Replacing residues in an antibody against a cystatin domain

The starting design was an antibody Fv set against a cystatin domain-containing protein from Protostomia, with loops from both chains gathered around one target loop and its neighbouring strands. All structures and outcomes here are computed predictions, untested by experiment.

Target sequence: MSAIGGTGAMKEATDEIQMICKSVKDAVESKLNKTFSEFQATSFKSQVVAGVNYFIKVHVGAGEHLHLRVYKPLPGQGELSLHSVQEGKTGADEIMFF

Starting design: VH: EVQLVESGGGLVQPGGSLRLSCAASGFTFSDYDMSWVRQAPGKGLEWVSLINADGSGTYYADSVKGRFTISRDNSKNTLYLQMNSLRAEDTAVYYCARDGQFDSPNDGAVWGQGTLVTVSS VL: DIQMTQSPSSLSASVGDRVTITCQASQDVDFFVNWYQQKPGKAPKLLIYDSDDLQTGVPSRFSGSGSGTDFTFTISSLQPEDIATYYCQQLLYLPRTFGQGTKVEIK

Co-folded model of the target and the binder:
């Protein structure tokens, strides 16, 4: 059976991805009504649109992870924005489209 | 399986109009930005236009701005290209393409097979 | 607009040869480069996305590499069915821009 997803699209978090996470951390905390002392991107997938959608796995301590969807507009056309968040993920959970 | 099927091509005189359609199936159409790409006979590929997944933004190559209008109907899984004030240099095969790969289960269906537009007097 | 300069324009090689095609972007496009195969009379087919990721169902003899401005597409062992024109495309900017294509033939 061919696997859907889980191909070569998964990438290790880069310094750029860490900066994206840092820039949306406050929005994530507001949305979830939580404060995170650990907030470290580990991996991501991307989808090119008019801009880029980033789907980022973030470790938040004790093996708990979030999956974030962040929109980066085309160069010069606006600021990063948090689209949505999935809670209750593990490090082993595959990043899926949401 | 992902399928994109273009229609509406044909022969038209300079200054005329055509409307192309692209029927999508096998994926969640409303999750993807969509593009039109064209190829003049014996030439390379030229991107023409893009529309956002929700229809909120449209973008055009300079060569077609003001003459072509991209639109979509997500309830019908259909992409459109309204082409007005056609010129001989618009003669090409027009491809419908899904923009932005995430995790595609089907490898061969990102582009349609194309529809030929011929602009000639 | 981002220029994608593709080299060579054409090549002829024997079955089993390693084939290399390059593409240079006029500005940094990160890893957002696709490679397509187009056979005569057919639509383009995606082979490589994000510079080096193999599309599902594409044979492993195809590969890609590069980031920033310099990109390479490789067929490790050319097969008769690989006769086609190959295109790179950058996807970070609009307009999306393609290289001019490389026609690959068997000699």
């Amino acid at each position: 059976m061919s696997a859907i997803g889980g191909t070569g699209a998964m990438k290790e978090a880069t310094d750029e991805i860490q900066m994206i996470c840092k820039s949306v951390k406050d929005a994530v905390e507001s949305k979830l009504n939580k404060t995170f002392s650990e907030f470290q991107a580990t991996s991501f997938k991307s989808q090119v649109v008019a801009g880029v959608n980033y789907f980022i796995k973030v470790h938040v301590g004790a093996g708990e992870h979030l999956h974030l969807r962040v929109y980066k507009p085309l160069p010069g056309q606006g600021e990063l924005s948090l689209h949505s968040v999935q809670e209750g993920k593990t490090g082993a959970d595959e990043i899926m489209f949401f | 399986e992902v399928q994109l099927v273009e229609s509406g091509g044909g022969l038209v005189q300079p200054g005329g109009s055509l409307r192309l359609s692209c029927a999508a199936s096998g994926f969640t159409f409303s999750d993807y930005d969509m593009s039109w790409v064209r190829q003049a006979p014996g030439k390379g590929l030229e991107w023409v236009s893009l529309i956002n997944a929700d229809g909120s933004g449209t973008y055009y190559a300079d060569s077609v701005k003001g003459r072509f209008t991209i639109s979509r109907d997500n309830s019908k899984n259909t992409l459109y290209l309204q082409m007005n004030s056609l010129r001989a240099e618009d003669t090409a095969v027009y491809y419908c393409a899904r923009d932005g790969q995430f995790d595609s289960p089907n490898d061969g269906a990102v582009w349609g097979q194309g529809t030929l537009v011929t602009v000639s007097s | 607009d981002i220029q994608m300069t593709q080299s060579p324009s054409s090549l002829s090689a024997s079955v089993g040869d390693r084939v290399t095609i390059t593409c240079q972007a006029s500005q940094d496009v990160d890893f957002f480069v696709n490679w397509y195969q187009q056979k005569p009379g057919k639509a383009p087919k995606l082979l490589i996305y994000d510079s080096d990721d193999l599309q599902t169902g594409v044979p492993s003899r195809f590969s890609g590499s590069g980031s920033g401005t310099d990109f390479t597409f490789t067929i490790s062992s050319l097969q008769p069915e690989d006769i086609a024109t190959y295109y790179c495309q950058q996807l970070l900017y609009l307009p999306r821009t393609f290289g001019q294509g490389t026609k690959v033939e068997i000699k």

Residues are numbered sequentially along each chain, not by an antibody scheme. Target V48, V49 and A50 lay in the middle of the site. On one side, heavy-chain F102 rested against target K45, F55, M96 and F97, and heavy-chain D103 paired with K45. The light chain covered target F44, V52, L74 and P75 and formed salt bridges with K11. Each mutant was compared with the template, the best design up to that point.

Heavy-chain D31->Y + heavy-chain Y59->I + light-chain Y93->F greatly reduced predicted binding. Position 31 in CDR-H1 lost target F97, position 59 in CDR-H2 lost A50, and position 93 in CDR-L3 only grazed P75. The pose shifted and heavy-chain D103 lost its salt bridge, so the damage could not be traced to one replacement.

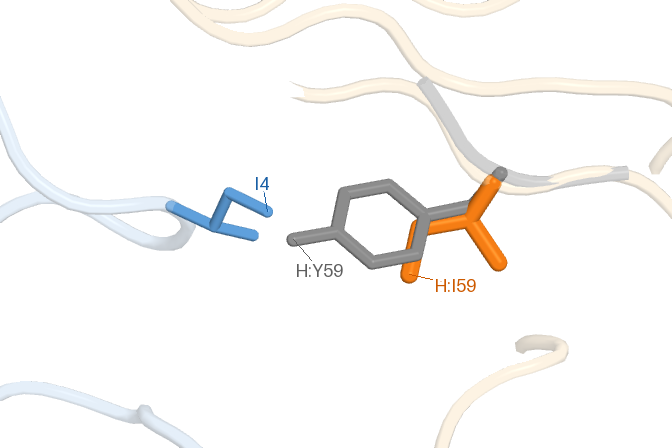
Heavy-chain Y59->I near target I4, with the old binder laid onto the new pose; old side chains are gray, new ones orange and target residues blue. Here and below, any dashes link polar atoms that lie close in one sampled model; the description keeps to bonds found in a majority of the models.

Heavy-chain D33->S + light-chain F32->W was predicted to destabilize the complex severely. D33 in CDR-H1 had touched target V49 and hydrogen-bonded to the A50 backbone, while F32 in CDR-L1 had covered V48 and V52. The mutant could not be placed reliably. Tryptophan may have been too bulky for the valines, but it was not tested alone.

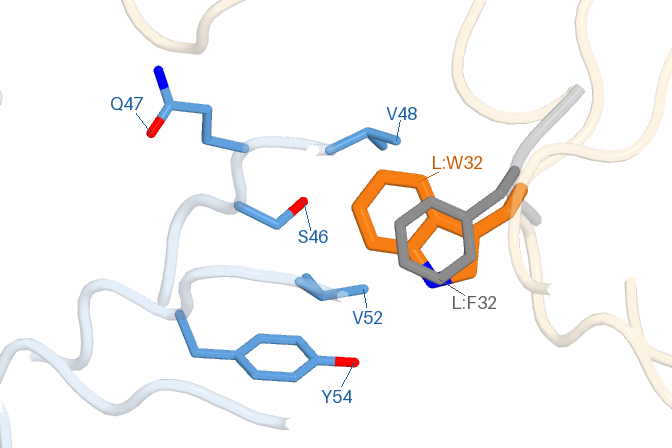
Light-chain F32->W with target S46, Q47, V48, V52 and Y54.

Heavy-chain D31->N + light-chain F31->Y improved predicted binding. The asparagine stayed against target F97 and gained a backbone hydrogen bond to Q47. The tyrosine, in CDR-L1, kept the ring's contacts with target K11 and F44 and added a hydrogen bond to S46. Heavy-chain F102 also reached target I95. Both replacements added polar bonds without sacrificing packing, and this mutant became the template.

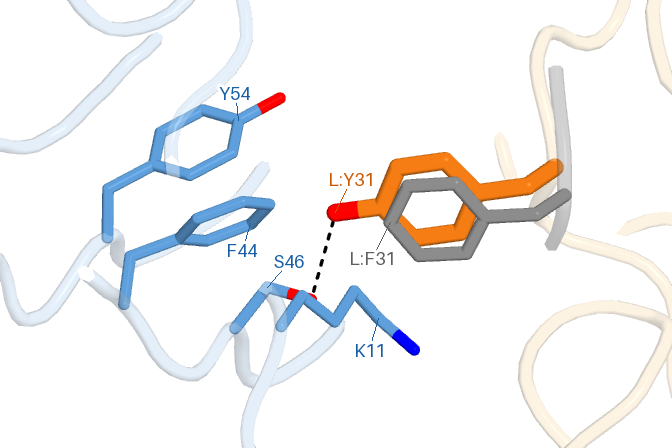
Light-chain F31->Y with target K11, F44, S46 and Y54.

With heavy-chain N31->W + Q101->N, predicted binding was essentially unchanged. Tryptophan kept both the F97 contact and the bond to target Q47, as suits a bond made through the backbone. Position 101 in CDR-H3 still only skimmed target S46 to V48, and heavy-chain F102 traded I95 for Q47. The template was retained.

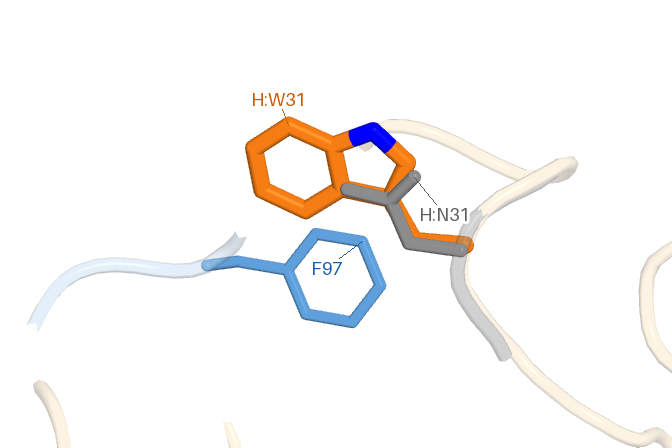
Heavy-chain N31->W with target F97.

Heavy-chain D99->N + heavy-chain G100->S + light-chain Y93->M reduced predicted binding. Methionine held target P75 as tyrosine had. In CDR-H3, position 99 lost its faint contact with V48 and V49, and position 100 grazed Q47 instead of V48. Although light-chain F32 gained target S46, heavy-chain N31 lost its bond to Q47, suggesting a disturbance of the heavy-chain loops.

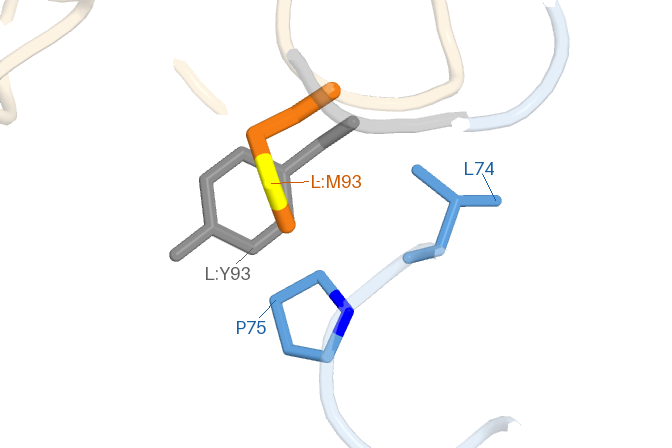
Light-chain Y93->M with target L74 and P75.

Heavy-chain Q101->L + light-chain Y31->F was predicted to destabilize the complex. Leucine remained marginal to the interface. Phenylalanine still lay against target K11 and F44 but lacked the hydroxyl to bond with S46, and the K11 salt bridge moved from light-chain D50 to D52. The missing hydroxyl was a plausible cause, though not an isolated one.

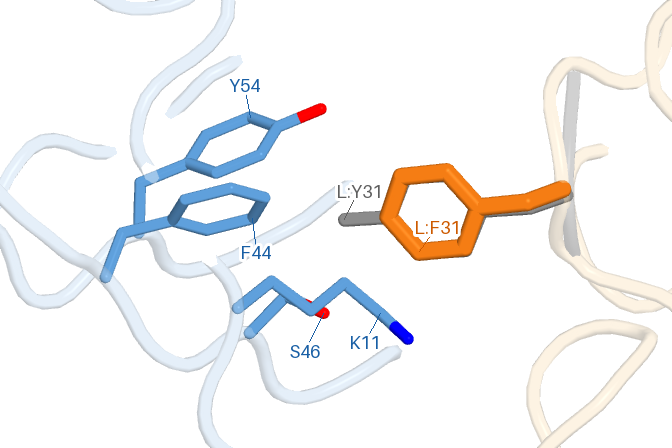
Light-chain Y31->F with target K11, F44, S46 and Y54.

Predicted binding fell sharply with heavy-chain L50->I + light-chain L91->I. L50 in CDR-H2 had brushed target A50, and L91 in CDR-L3 had rested on V48. No dependable pose emerged. Isoleucine is as hydrophobic as leucine but branches nearer the backbone, so shape may have mattered at one or both sites.

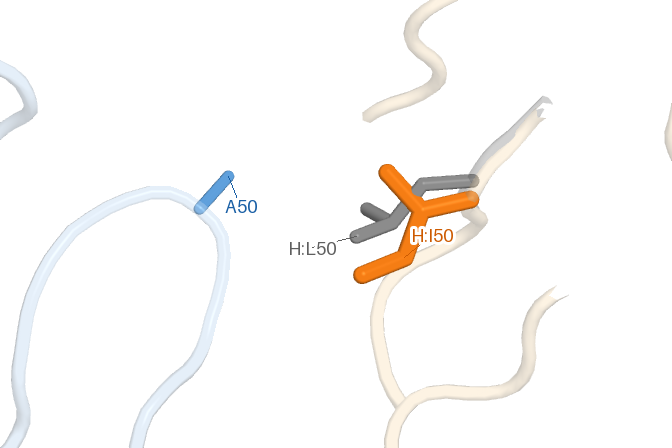
Heavy-chain L50->I near target A50, with the mutant laid onto the template's pose.

Heavy-chain D99->N + light-chain D50->G + light-chain Y93->R also greatly reduced predicted binding, leaving the binder's position uncertain. Glycine removed a CDR-L2 carboxylate that had paired with target K11, arginine replaced the ring on P75, and asparagine removed a charge near V48 and V49. Any of these could have contributed.

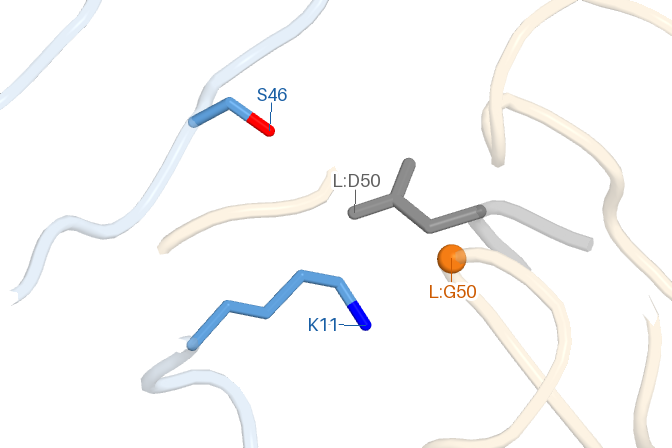
Light-chain D50->G with target K11 and S46.

Light-chain L91->R, on its own, was predicted to destabilize the complex strongly. The leucine had met target V48, and the mutant had no trustworthy pose. A long, charged side chain was probably a poor match for this nonpolar spot in the middle of the interface.

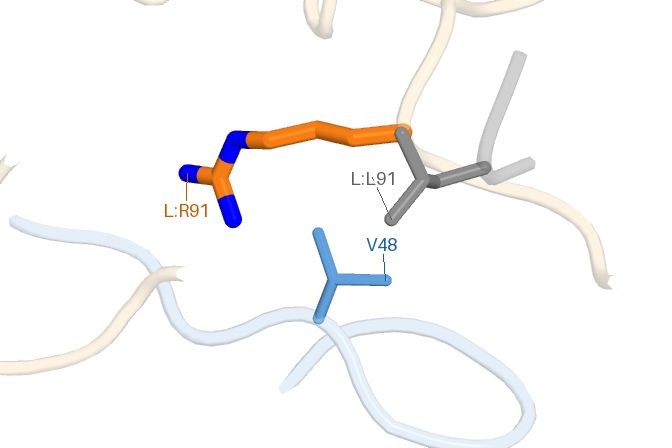
Light-chain L91->R with target V48.

For heavy-chain L50->A + light-chain Y31->N, predicted binding was much reduced. Alanine shortened the side chain beside target A50, and asparagine gave up the ring that had spanned K11 and F44 while bonding to S46. Lost packing was a reasonable guess, but the pose was too uncertain to confirm it.

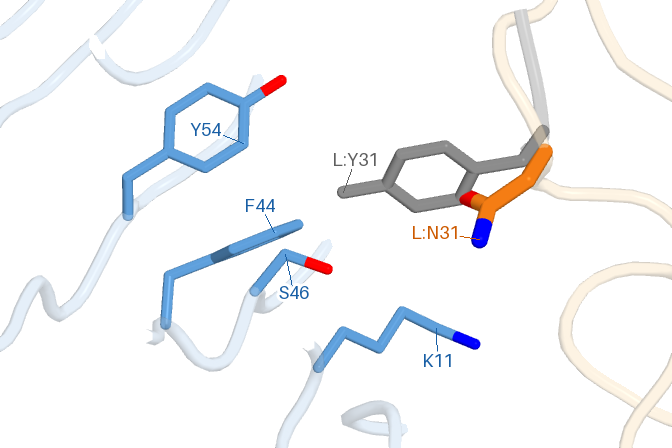
Light-chain Y31->N with target K11, F44, S46 and Y54.

Heavy-chain L50->M + light-chain L91->F + light-chain Y93->F brought a large drop in predicted binding and no reliable placement. The residues that had faced target A50, V48 and P75 all remained hydrophobic, so that property alone appeared insufficient. As with isoleucine and arginine, the replacement at position 91 may have fitted V48 less well than leucine.

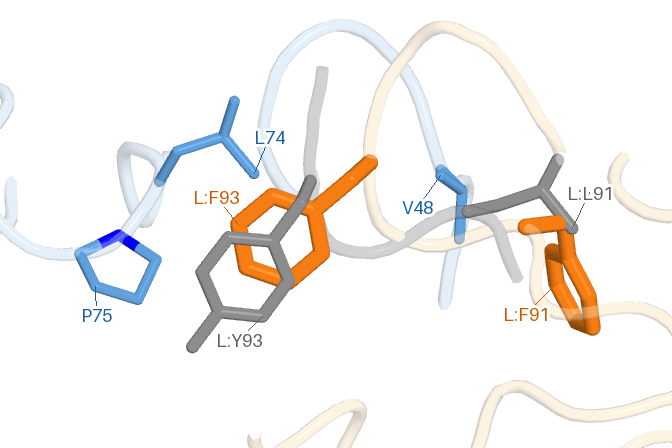
Light-chain Y93->F + L91->F with target V48, L74 and P75.

Heavy-chain D103->T + heavy-chain S104->D + light-chain L92->I was predicted to destabilize the complex markedly. In CDR-H3, position 103 went from touching target A9 to touching K45, now without a charge to complement it, and position 104 grazed A9 instead of T7. Position 92 in CDR-L3 loosened its hold on P75, and heavy-chain F102 exchanged I95 for Q47. These modest changes did not fully explain so large a loss.

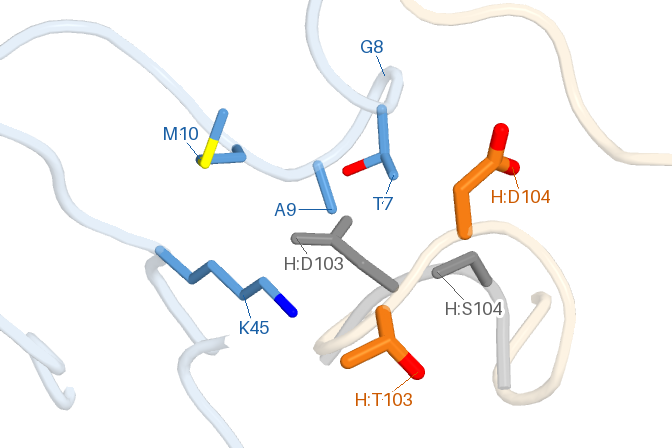
Heavy-chain D103->T + S104->D with target T7, G8, A9, M10 and K45.

The single replacement heavy-chain G100->R greatly reduced predicted binding. Glycine had sat just within reach of target V48, and with arginine the complex could not be modelled with confidence. There may have been little room for a side chain here.

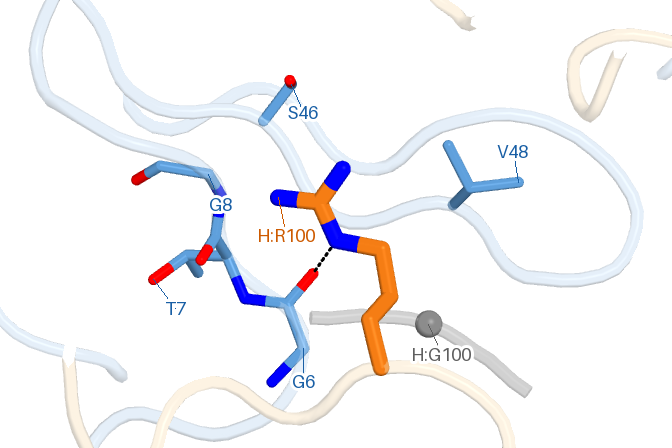
Heavy-chain G100->R with target G6, T7, G8, S46 and V48.

Heavy-chain G100->N likewise reduced predicted binding by a wide margin. Asparagine did make new contacts, touching target Q47 and bonding to the V48 backbone, and light-chain F32 gained S46. However, heavy-chain N31 and D33 lost their bonds to target Q47 and A50, and light-chain L94 lost L74. A local gain seemed to have unsettled the wider interface, consistent with a need for glycine's small size or flexibility.

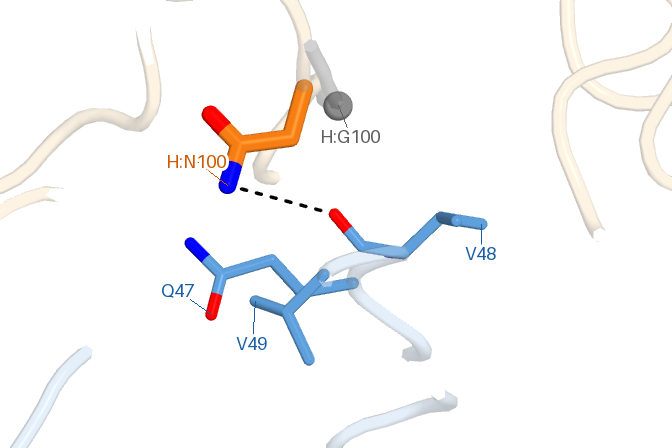
Heavy-chain G100->N with target Q47, V48 and V49.

Light-chain D53->F + Y93->F was predicted to destabilize the complex severely. The first replacement removed a CDR-L2 salt bridge to target K11, and the second took the hydroxyl from the ring on P75. No pose was clear enough to separate their effects.

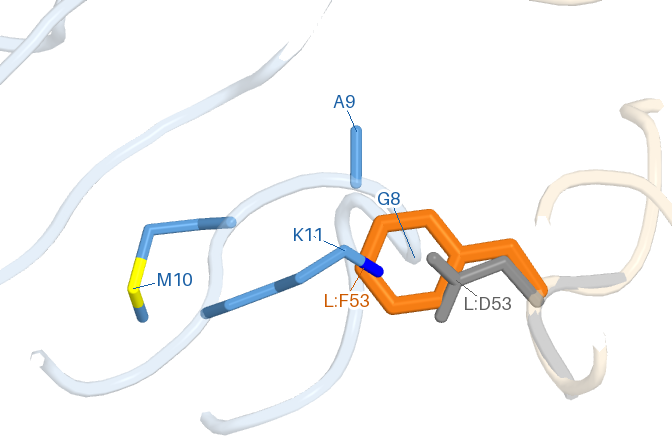
Light-chain D53->F near target G8, A9, M10 and K11, with the mutant laid onto the template's pose.

Heavy-chain D33->P improved predicted binding. Proline kept the contact with target V49 but gave up the hydrogen bond to A50, and heavy-chain F102 lost I95. The contacts therefore did not explain the gain. A nonpolar ring may have suited the valine better than a carboxylate, or stiffened CDR-H1. This mutant became the template.

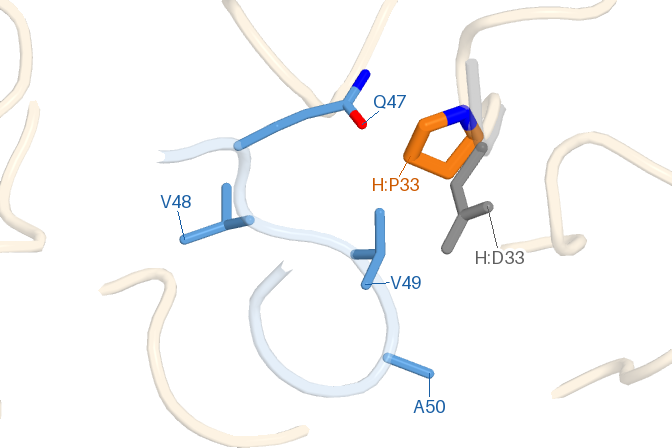
Heavy-chain D33->P with target Q47, V48, V49 and A50.

Heavy-chain Q101->M + light-chain Y49->R + light-chain L92->Y was predicted to stabilize the complex. Methionine, like glutamine, only skimmed the target around S46. Framework position 49 gave up target A9 for a hydrogen bond to the S46 backbone. Tyrosine 92 settled onto target V52, which leucine had only grazed, and bonded to K72. Light-chain D52 took over the K11 salt bridge from D50 and D53, with D53 now touching target G8. The new bonds probably helped, though no replacement could be credited alone. All three were kept.

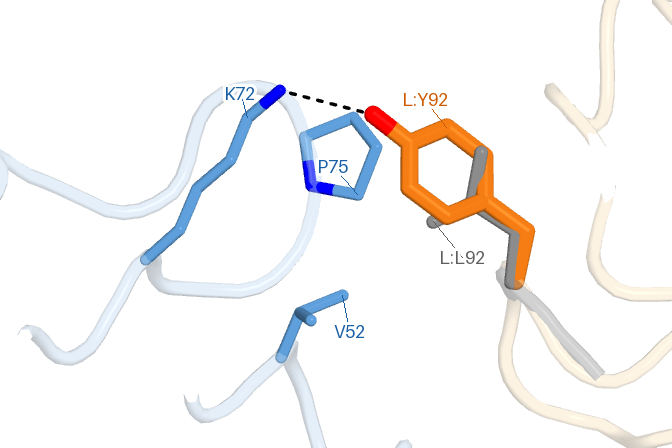
Light-chain L92->Y with target V52, K72 and P75.

That mutant was the best design overall, with a confidently modelled interface and predicted binding far above that of the start. It carried heavy-chain D31->N + D33->P + Q101->M and light-chain F31->Y + Y49->R + L92->Y.

Final design: VH: EVQLVESGGGLVQPGGSLRLSCAASGFTFSNYPMSWVRQAPGKGLEWVSLINADGSGTYYADSVKGRFTISRDNSKNTLYLQMNSLRAEDTAVYYCARDGMFDSPNDGAVWGQGTLVTVSS VL: DIQMTQSPSSLSASVGDRVTITCQASQDVDYFVNWYQQKPGKAPKLLIRDSDDLQTGVPSRFSGSGSGTDFTFTISSLQPEDIATYYCQQLYYLPRTFGQGTKVEIK

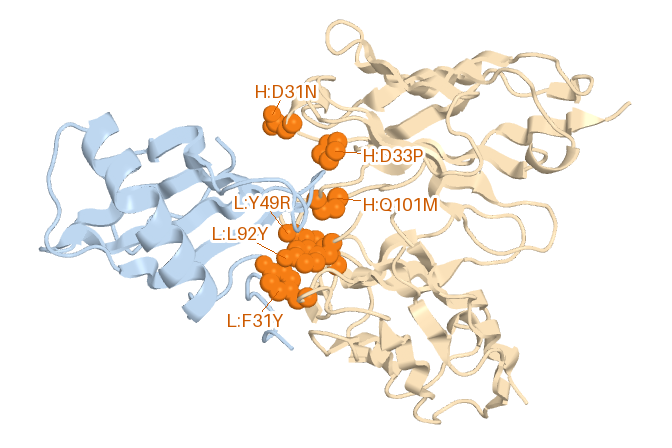
The whole final complex, with the target pale blue, the binder pale orange and side chains that differ from the start as orange spheres.

The predictions favored close nonpolar packing around target V48 and V49, supplied by light-chain F32 and L91 and heavy-chain P33, with glycine kept at heavy-chain 100. Heavy-chain F102, never replaced, covered target F55 and I95 to F97. Around this core they favored side chains that could both pack and hydrogen-bond: light-chain Y31 toward target F44 and S46, and Y92 toward V52 and K72. The best design also offered light-chain R49 to the S46 backbone and carboxylates to target K11 and K45, although the partner of K11 could vary.

The predictions most clearly disfavored a side chain at heavy-chain 100 and arginine at light-chain 91. Mutants that changed heavy-chain L50, light-chain L91 or Y93, or removed a CDR-L2 carboxylate, all fared worse, though nearly always with other replacements present. A new hydrogen bond was not enough in itself: the favored mutants left the surrounding fit largely intact.